# Fitting a nanobody to an AlpA family regulator

How does a binder grip a surface where greasy side chains and negative charges sit side by side? Burying leucine and tryptophan is usually favorable, but covering aspartate or glutamate strips away water that polar partners must replace. Our target, an AlpA family transcriptional regulator from Actinomycetes, poses this problem across its helices and C-terminal tail.

Target: MSTATPARRRAHLTIADVCADLGVARSTFYDWRAAKKAPRCIKLPNGDIRIRLTDYERWLESLEDAA

Starting nanobody: QVQLVESGGGVVQPGRSLRLSCAASGFTLSTGYSGWYRQAPGKQRELVASIISISGSINYADSVKGRFTISRDNSKNTMYLQMNSLKPEDTAVYYCAKSQVDPSVRRYYYWGQGTQVTVSS

In silico complex, binder last:
Amino acid sequence: MSTATPARRRAHLTIADVCADLGVARSTFYDWRAAKKAPRCIKLPNGDIRIRLTDYERWLESLEDAA
Amino acid sequence: QVQLVESGGGVVQPGRSLRLSCAASGFTLSTGYSGWYRQAPGKQRELVASIISISGSINYADSVKGRFTISRDNSKNTMYLQMNSLKPEDTAVYYCAKSQVDPSVRRYYYWGQGTQVTVSS
């Protein structure tokens, strides 16, 4: 189906997209990856990292509340 | 200084409408995860509607789907909840919230003080 789907149906995000959305530095995101606490990442053949929108949303919903 | 201020609550008859507003200061509502929650007496606070800014994805609790609409006006840094076809079970204190993710990958919320919505005949 056409990519004319409304903007709220974006399929994939970059690390920069996620960092901007959360208001965190890229270094924070990479710390999360090293600790295996970041959203699931997909490595493209060219080496770029993408995060599926559905995986990001699932990750956000799975977070525990801070004490 | 982060602050969220809700307004628009009141007492209404079943079937009527209300529009809640949440004015934010000290941060922008145009990023991250924000939404409306409610807490009825003796119950846990529950999600009513949320929006993920980057995707535009909106989620509603099943009990309000088709009746409530969340929206934002980024130029006013304000979030809204249009509540149509109100029912007695919608009676609760309504809170707007903005979530943040702390370094331990846990959700931290900034909460407003709440606005009371009472639906009764």

All structures and effects here come from computation, and none from measurement at the bench. Numbering runs sequentially along each chain, without an antibody scheme. Each mutant swaps residues in the nanobody's binding loops (CDR1, CDR2 and CDR3) and is compared with the working design, the best so far.

## 1. What does G to D at position 32 do?

Prediction: The effect is neutral, and glycine stays. This CDR1 residue hydrogen bonds to target D21 through its backbone, which aspartate does too. Elsewhere, binder R107 loses its salt bridge to target D65 without an evident net cost.

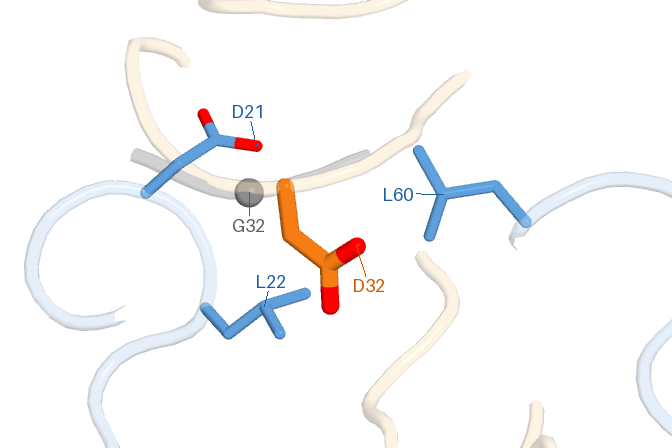
G to D at position 32, with the old side chain gray, the new one orange, and target D21, L22 and L60 blue. These views use one predicted model apiece and draw its polar contacts as dashes; some don't hold up in repeat predictions, and the text doesn't count them.

## 2. How about V to P at position 105?

Prediction: The effect is positive, and proline joins the working design. In CDR3, valine rests against target W32, K37 and W59. Proline keeps these partners and adds target L63, while the backbone of binder S104 gains a hydrogen bond to target K37. Proline's ring restricts the backbone, so it may hold the loop in a shape that suits this largely hydrophobic patch.

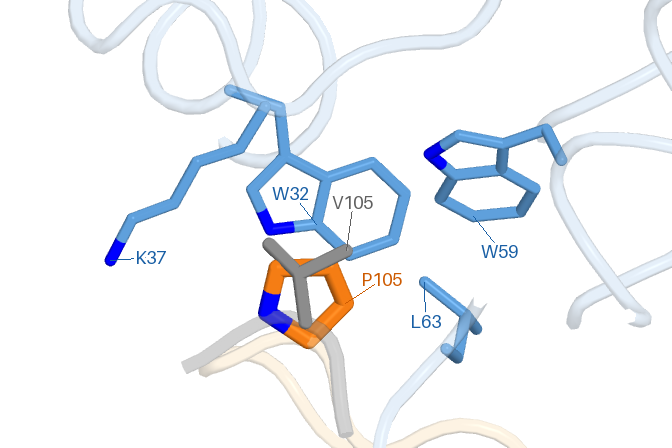
V to P at position 105, beside target W32, K37, W59 and L63.

## 3. What follows from P to F at position 105?

Prediction: This swap has a negative effect, so proline stays. Phenylalanine meets the same target residues, but its neighbors suffer: binder V101 leaves target L22, binder R106 leaves target A66, and the S104 hydrogen bond disappears. The bulky ring probably nudges the loop out of place.

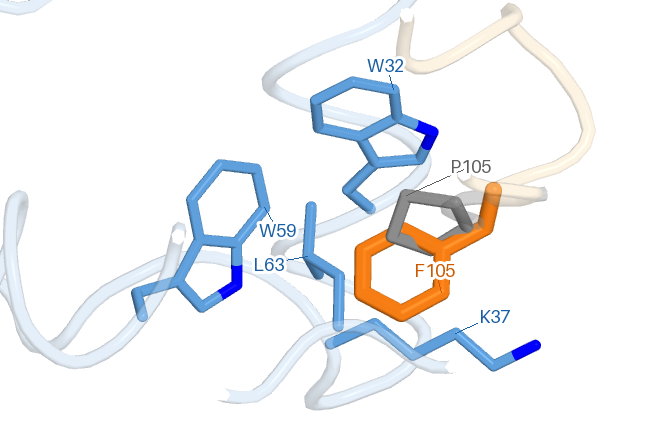
P to F at position 105, with target W32, K37, W59 and L63.

## 4. What does S to G at position 57 do?

Prediction: The effect is neutral, and the swap is dropped. This CDR2 serine only grazes target R9 and E57, and glycine makes no lasting contact, so there seems little to lose.

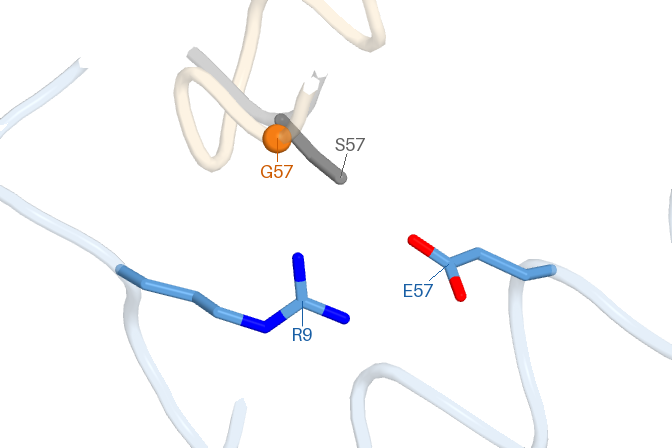
S to G at position 57, near target R9 and E57.

## 5. What about S to R at position 57 with P to T at position 103?

Prediction: Together they have a positive effect, and both are carried forward. Where serine hardly reached the target, arginine lies along target E57 and forms a salt bridge with target E61, a natural match for an acidic helix. In CDR3, threonine preserves proline's backbone hydrogen bond to target W32 and adds contact with target T28.

Nearby, binder I52 and N59 pick up target E61 and binder S55 settles against target E57, while binder I54 loses target D17. Since the swaps arrive together, neither can claim the credit alone.

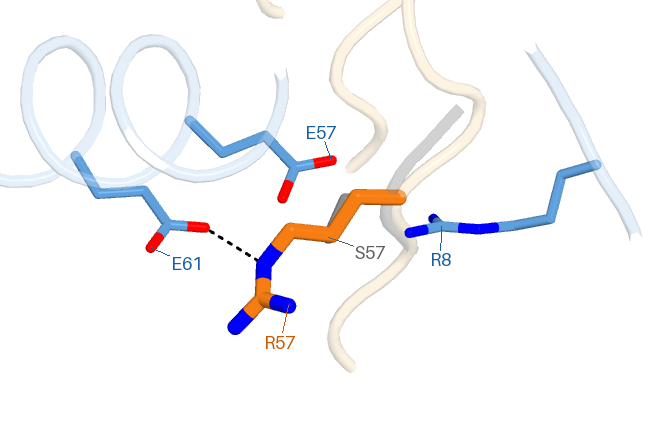
S to R at position 57 with target R8, E57 and E61, the old binder overlaid on the new pose.

## 6. How does I to Y at position 54 fare?

Prediction: Its effect is negative, and isoleucine remains. From CDR2, isoleucine nestles against target L13, D21 and Y56. Tyrosine trades target Y56 for L53, and neighboring binder S55 gives up its packing against target E57 while gaining a backbone hydrogen bond to target R9. A long, flat ring may fit here less well than a compact, branched chain.

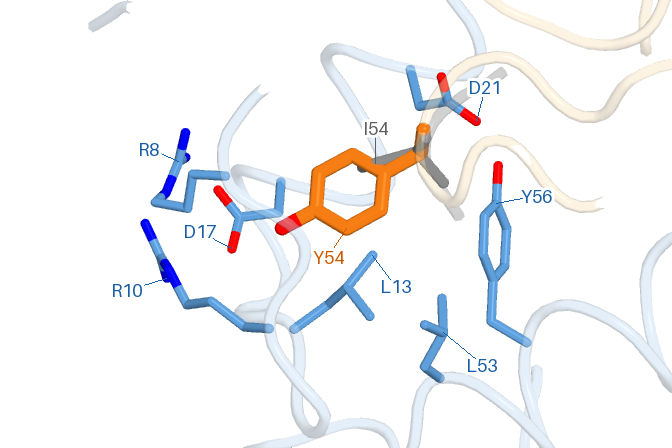
I to Y at position 54, among target residues including L13, D21, L53 and Y56.

## 7. What happens with P to T at position 105?

Prediction: The effect is negative, so the working design keeps proline. Threonine holds none of proline's contacts with target W32, K37, W59 and L63, and the nanobody shifts. Binder Y33 and Y37 find target E61 and E64 respectively, but the bond between the backbones of binder G32 and target D21 breaks, and some CDR2 packing goes. Threonine is shaped much like valine, which does sit on this patch, so its polar hydroxyl is a plausible culprit, alongside the loss of proline's rigidity.

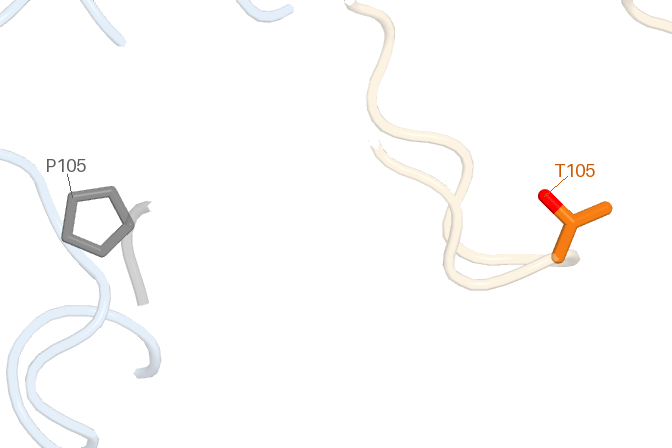
P to T at position 105, the old binder overlaid on the new pose, with no target residue near enough to draw.

## 8. What does T to D at position 103 do?

Prediction: The effect is neutral, leaving threonine in place. Both residues touch target T28 and hydrogen bond through the backbone to target W32, an interaction that apparently tolerates a charged side chain.

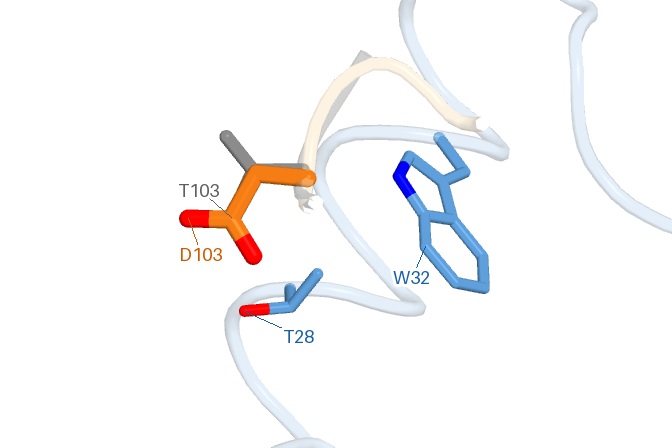
T to D at position 103, beside target T28 and W32.

## 9. How about V to L at position 101 with T to I at position 103?

Prediction: The pair is neutral in effect, and neither is kept. In CDR3, valine contacts target L22, W32 and L63, and the longer leucine also reaches W59 and L60. Isoleucine retains the backbone bond to target W32 but loses target T28, and binder P105 loses target W59. Gains and losses may cancel.

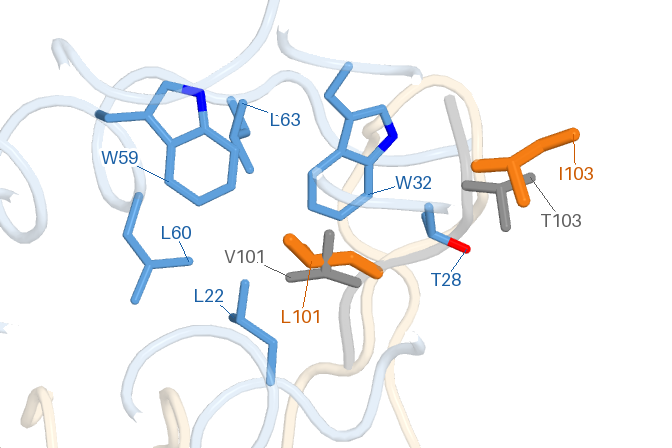
V to L at position 101 and T to I at position 103, with target L22, T28, W32, W59, L60 and L63.

## 10. What comes of Q to E at position 100?

Prediction: A neutral effect, so glutamine stays. Either residue merely brushes target L22, and the new charge finds no target partner. Binder R106 loses contact with target E64, with little apparent consequence.

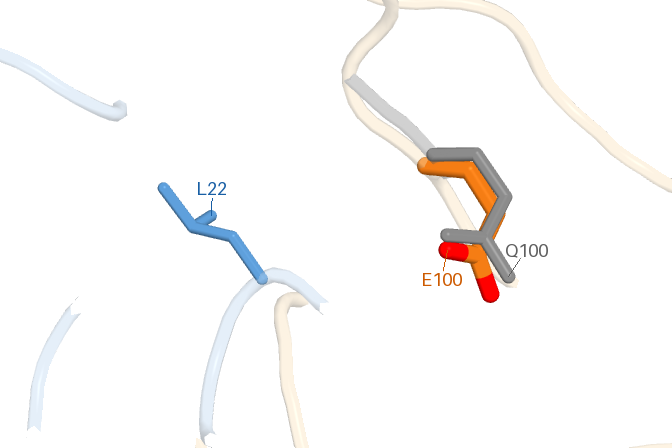
Q to E at position 100, near target L22.

## 11. How does S to Y at position 53 fare?

Prediction: The effect is neutral, and the mutant is set aside. Serine has no consistent target contact, and even the much larger tyrosine only skims target D21. Binder N59 meanwhile loses its hydrogen bond to target E61.

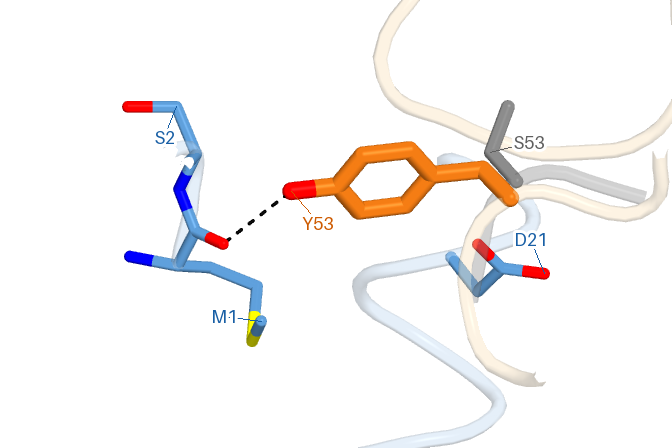
S to Y at position 53, with target M1, S2 and D21.

## 12. What about T to N at position 31 with D to V at position 102?

Prediction: The combined effect is negative, and both are dropped. In CDR1, asparagine leans on target D21 as threonine does. In CDR3, valine, like aspartate, makes only glancing contact with target W32 and A66. The contacts do not explain the decline, and either swap could be responsible.

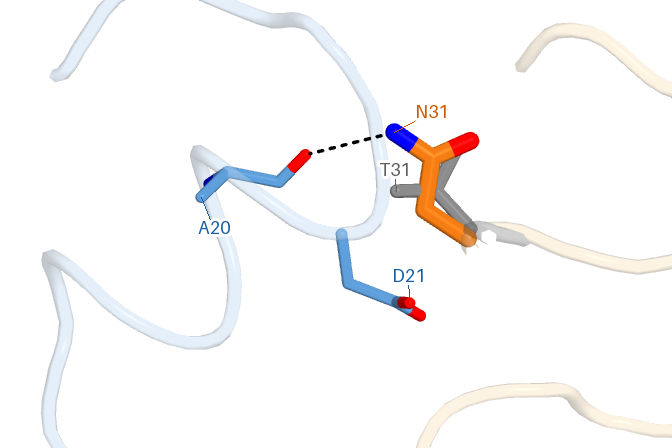
T to N at position 31, beside target A20 and D21.

## 13. What does V to L at position 101 do alone?

Prediction: On its own the effect is neutral, and valine remains. Leucine again adds target W59 and L60 to valine's partners, while binder T103 slips off target T28. The patch accepts either aliphatic side chain, and touching more residues need not improve a design.

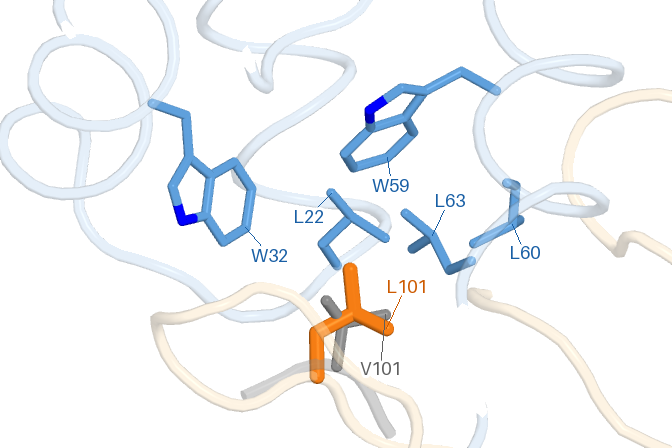
V to L at position 101, among target L22, W32, W59, L60 and L63.

## 14. What happens with Y to V at position 33?

Prediction: The effect is positive, and valine enters the working design. This CDR1 tyrosine rests on target L60, which valine scarcely reaches, and binder I52 also loses target E61. These losses do not account for the gain. A smaller side chain might relieve crowding, but that is conjecture.

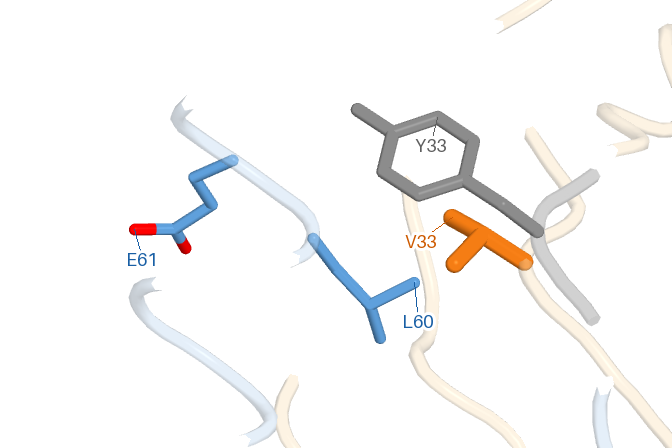
Y to V at position 33, near target L60 and E61.

## 15. How about I to F at position 52?

Prediction: The swap is neutral in effect and is not kept. Isoleucine touches target E57, and phenylalanine spreads onto target L60 and E61 as well. Binder R57 stops packing against target E57, however, so the ring may simply redistribute contact along the helix.

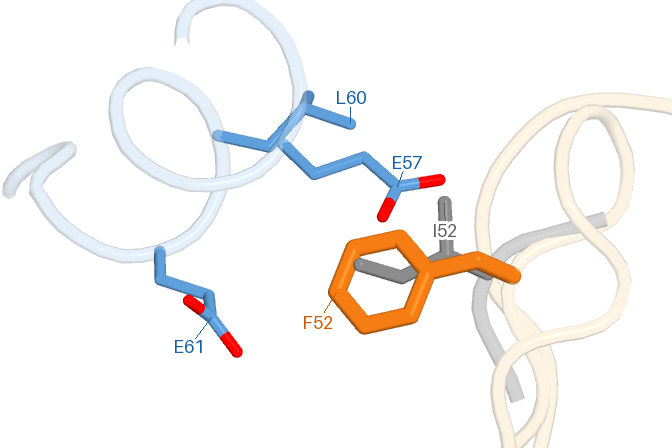
I to F at position 52, with target E57, L60 and E61.

## 16. What follows from I to L at position 58?

Prediction: The effect is neutral, and isoleucine stays. Neither isomer engages the target steadily. Binder S55 gains a backbone hydrogen bond to target R9, with no clear benefit.

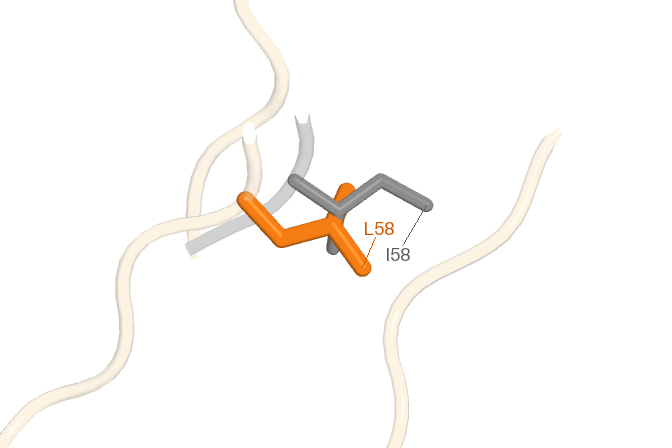
I to L at position 58, with no target residue close enough to show.

## 17. What does R to D at position 107 do?

Prediction: The effect is strongly negative, and arginine is retained. This CDR3 residue ties down the target's tail: it hydrogen bonds to the backbone of L60 and L63, lies against L63, pairs backbone to backbone with E64 and A66, and forms a salt bridge with D65. With aspartate, the nanobody cannot be placed reliably on the target. A short, negative side chain probably both forfeits arginine's side-chain bonds and repels the acidic tail.

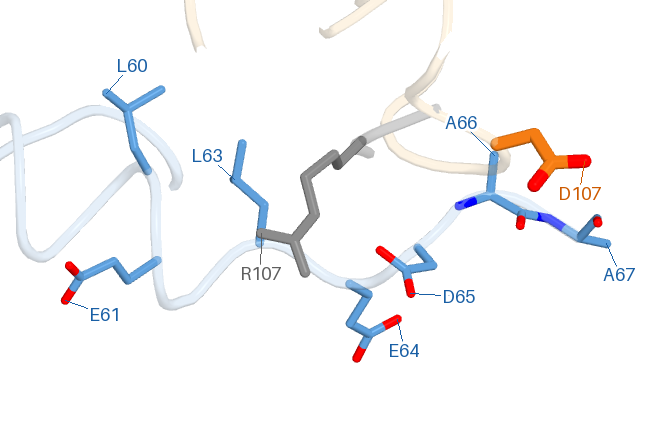
R to D at position 107, overlaid on the earlier pose, with target residues including L60, L63, E64, D65 and A66.

## 18. What about S to P at position 55 with D to Y at position 102?

Prediction: A large negative effect rules out this pair. Serine touches target L53 and hydrogen bonds to target E57, while the aspartate sits at the fringe of target W32 and A66. The mutant's modelled placement is too uncertain to read contacts from. Proline has neither a hydroxyl nor a backbone NH to offer, and tyrosine adds bulk to CDR3, but the blame cannot be divided.

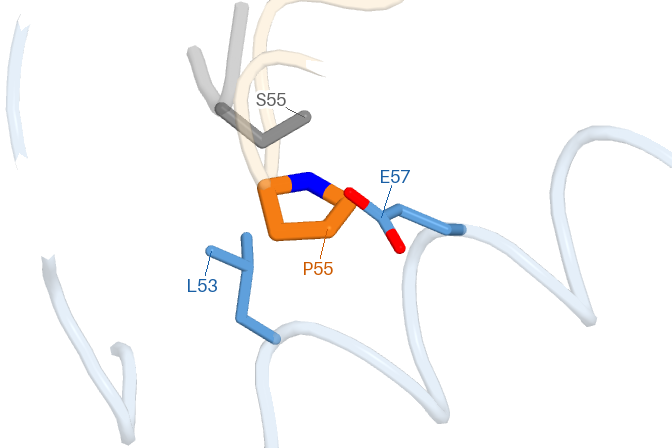
S to P at position 55, overlaid on the earlier pose, with target L53 and E57.

## What this target wants from a binder

The best design overall is mutant 14, which carries Y to V at position 33, S to R at position 57, P to T at position 103 and V to P at position 105. It is predicted to be far better than the start, with a confidently modelled interface.

Final nanobody: QVQLVESGGGVVQPGRSLRLSCAASGFTLSTGVSGWYRQAPGKQRELVASIISISGRINYADSVKGRFTISRDNSKNTMYLQMNSLKPEDTAVYYCAKSQVDTSPRRYYYWGQGTQVTVSS

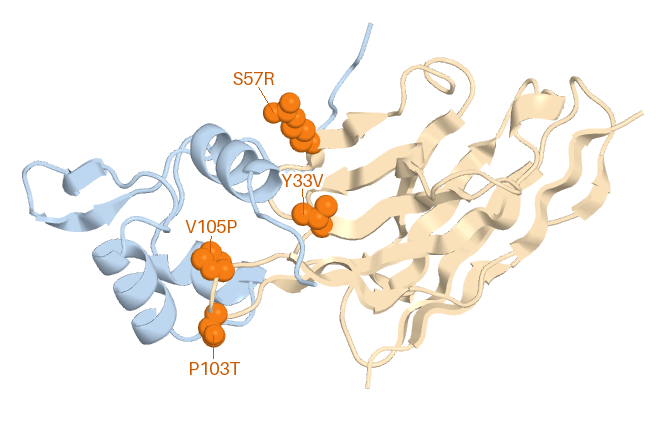
The final complex, with the target pale blue, the binder pale orange and side chains that differ from the start as orange spheres.

In CDR3, the predictions favor nonpolar side chains of modest size over the patch around target W32 and L63: proline at 105, and valine or leucine at 101. They favor arginine at 107 to meet the tail's backbone and negative charge. Position 103 is more permissive, since every residue tried keeps the backbone bond to target W32.

In CDR2, they favor isoleucine at 54 against target L13 and Y56, and polar partners for the acidic helix. In the final model, binder S55 hydrogen bonds to target E57, binder R57 now makes its salt bridge with that same glutamate, and binder N59 bonds to target E61. CDR1 holds target D21 through the backbone at 32, and valine is preferred to tyrosine at 33.

The predictions argue against aspartate at 107, phenylalanine or threonine at 105, and tyrosine at 54. Both pairs that replace binder D102 are also disfavored, though their partner swaps at 31 and 55 may be at fault. Across this site, matching shape and polarity appears to count for more than adding bulk.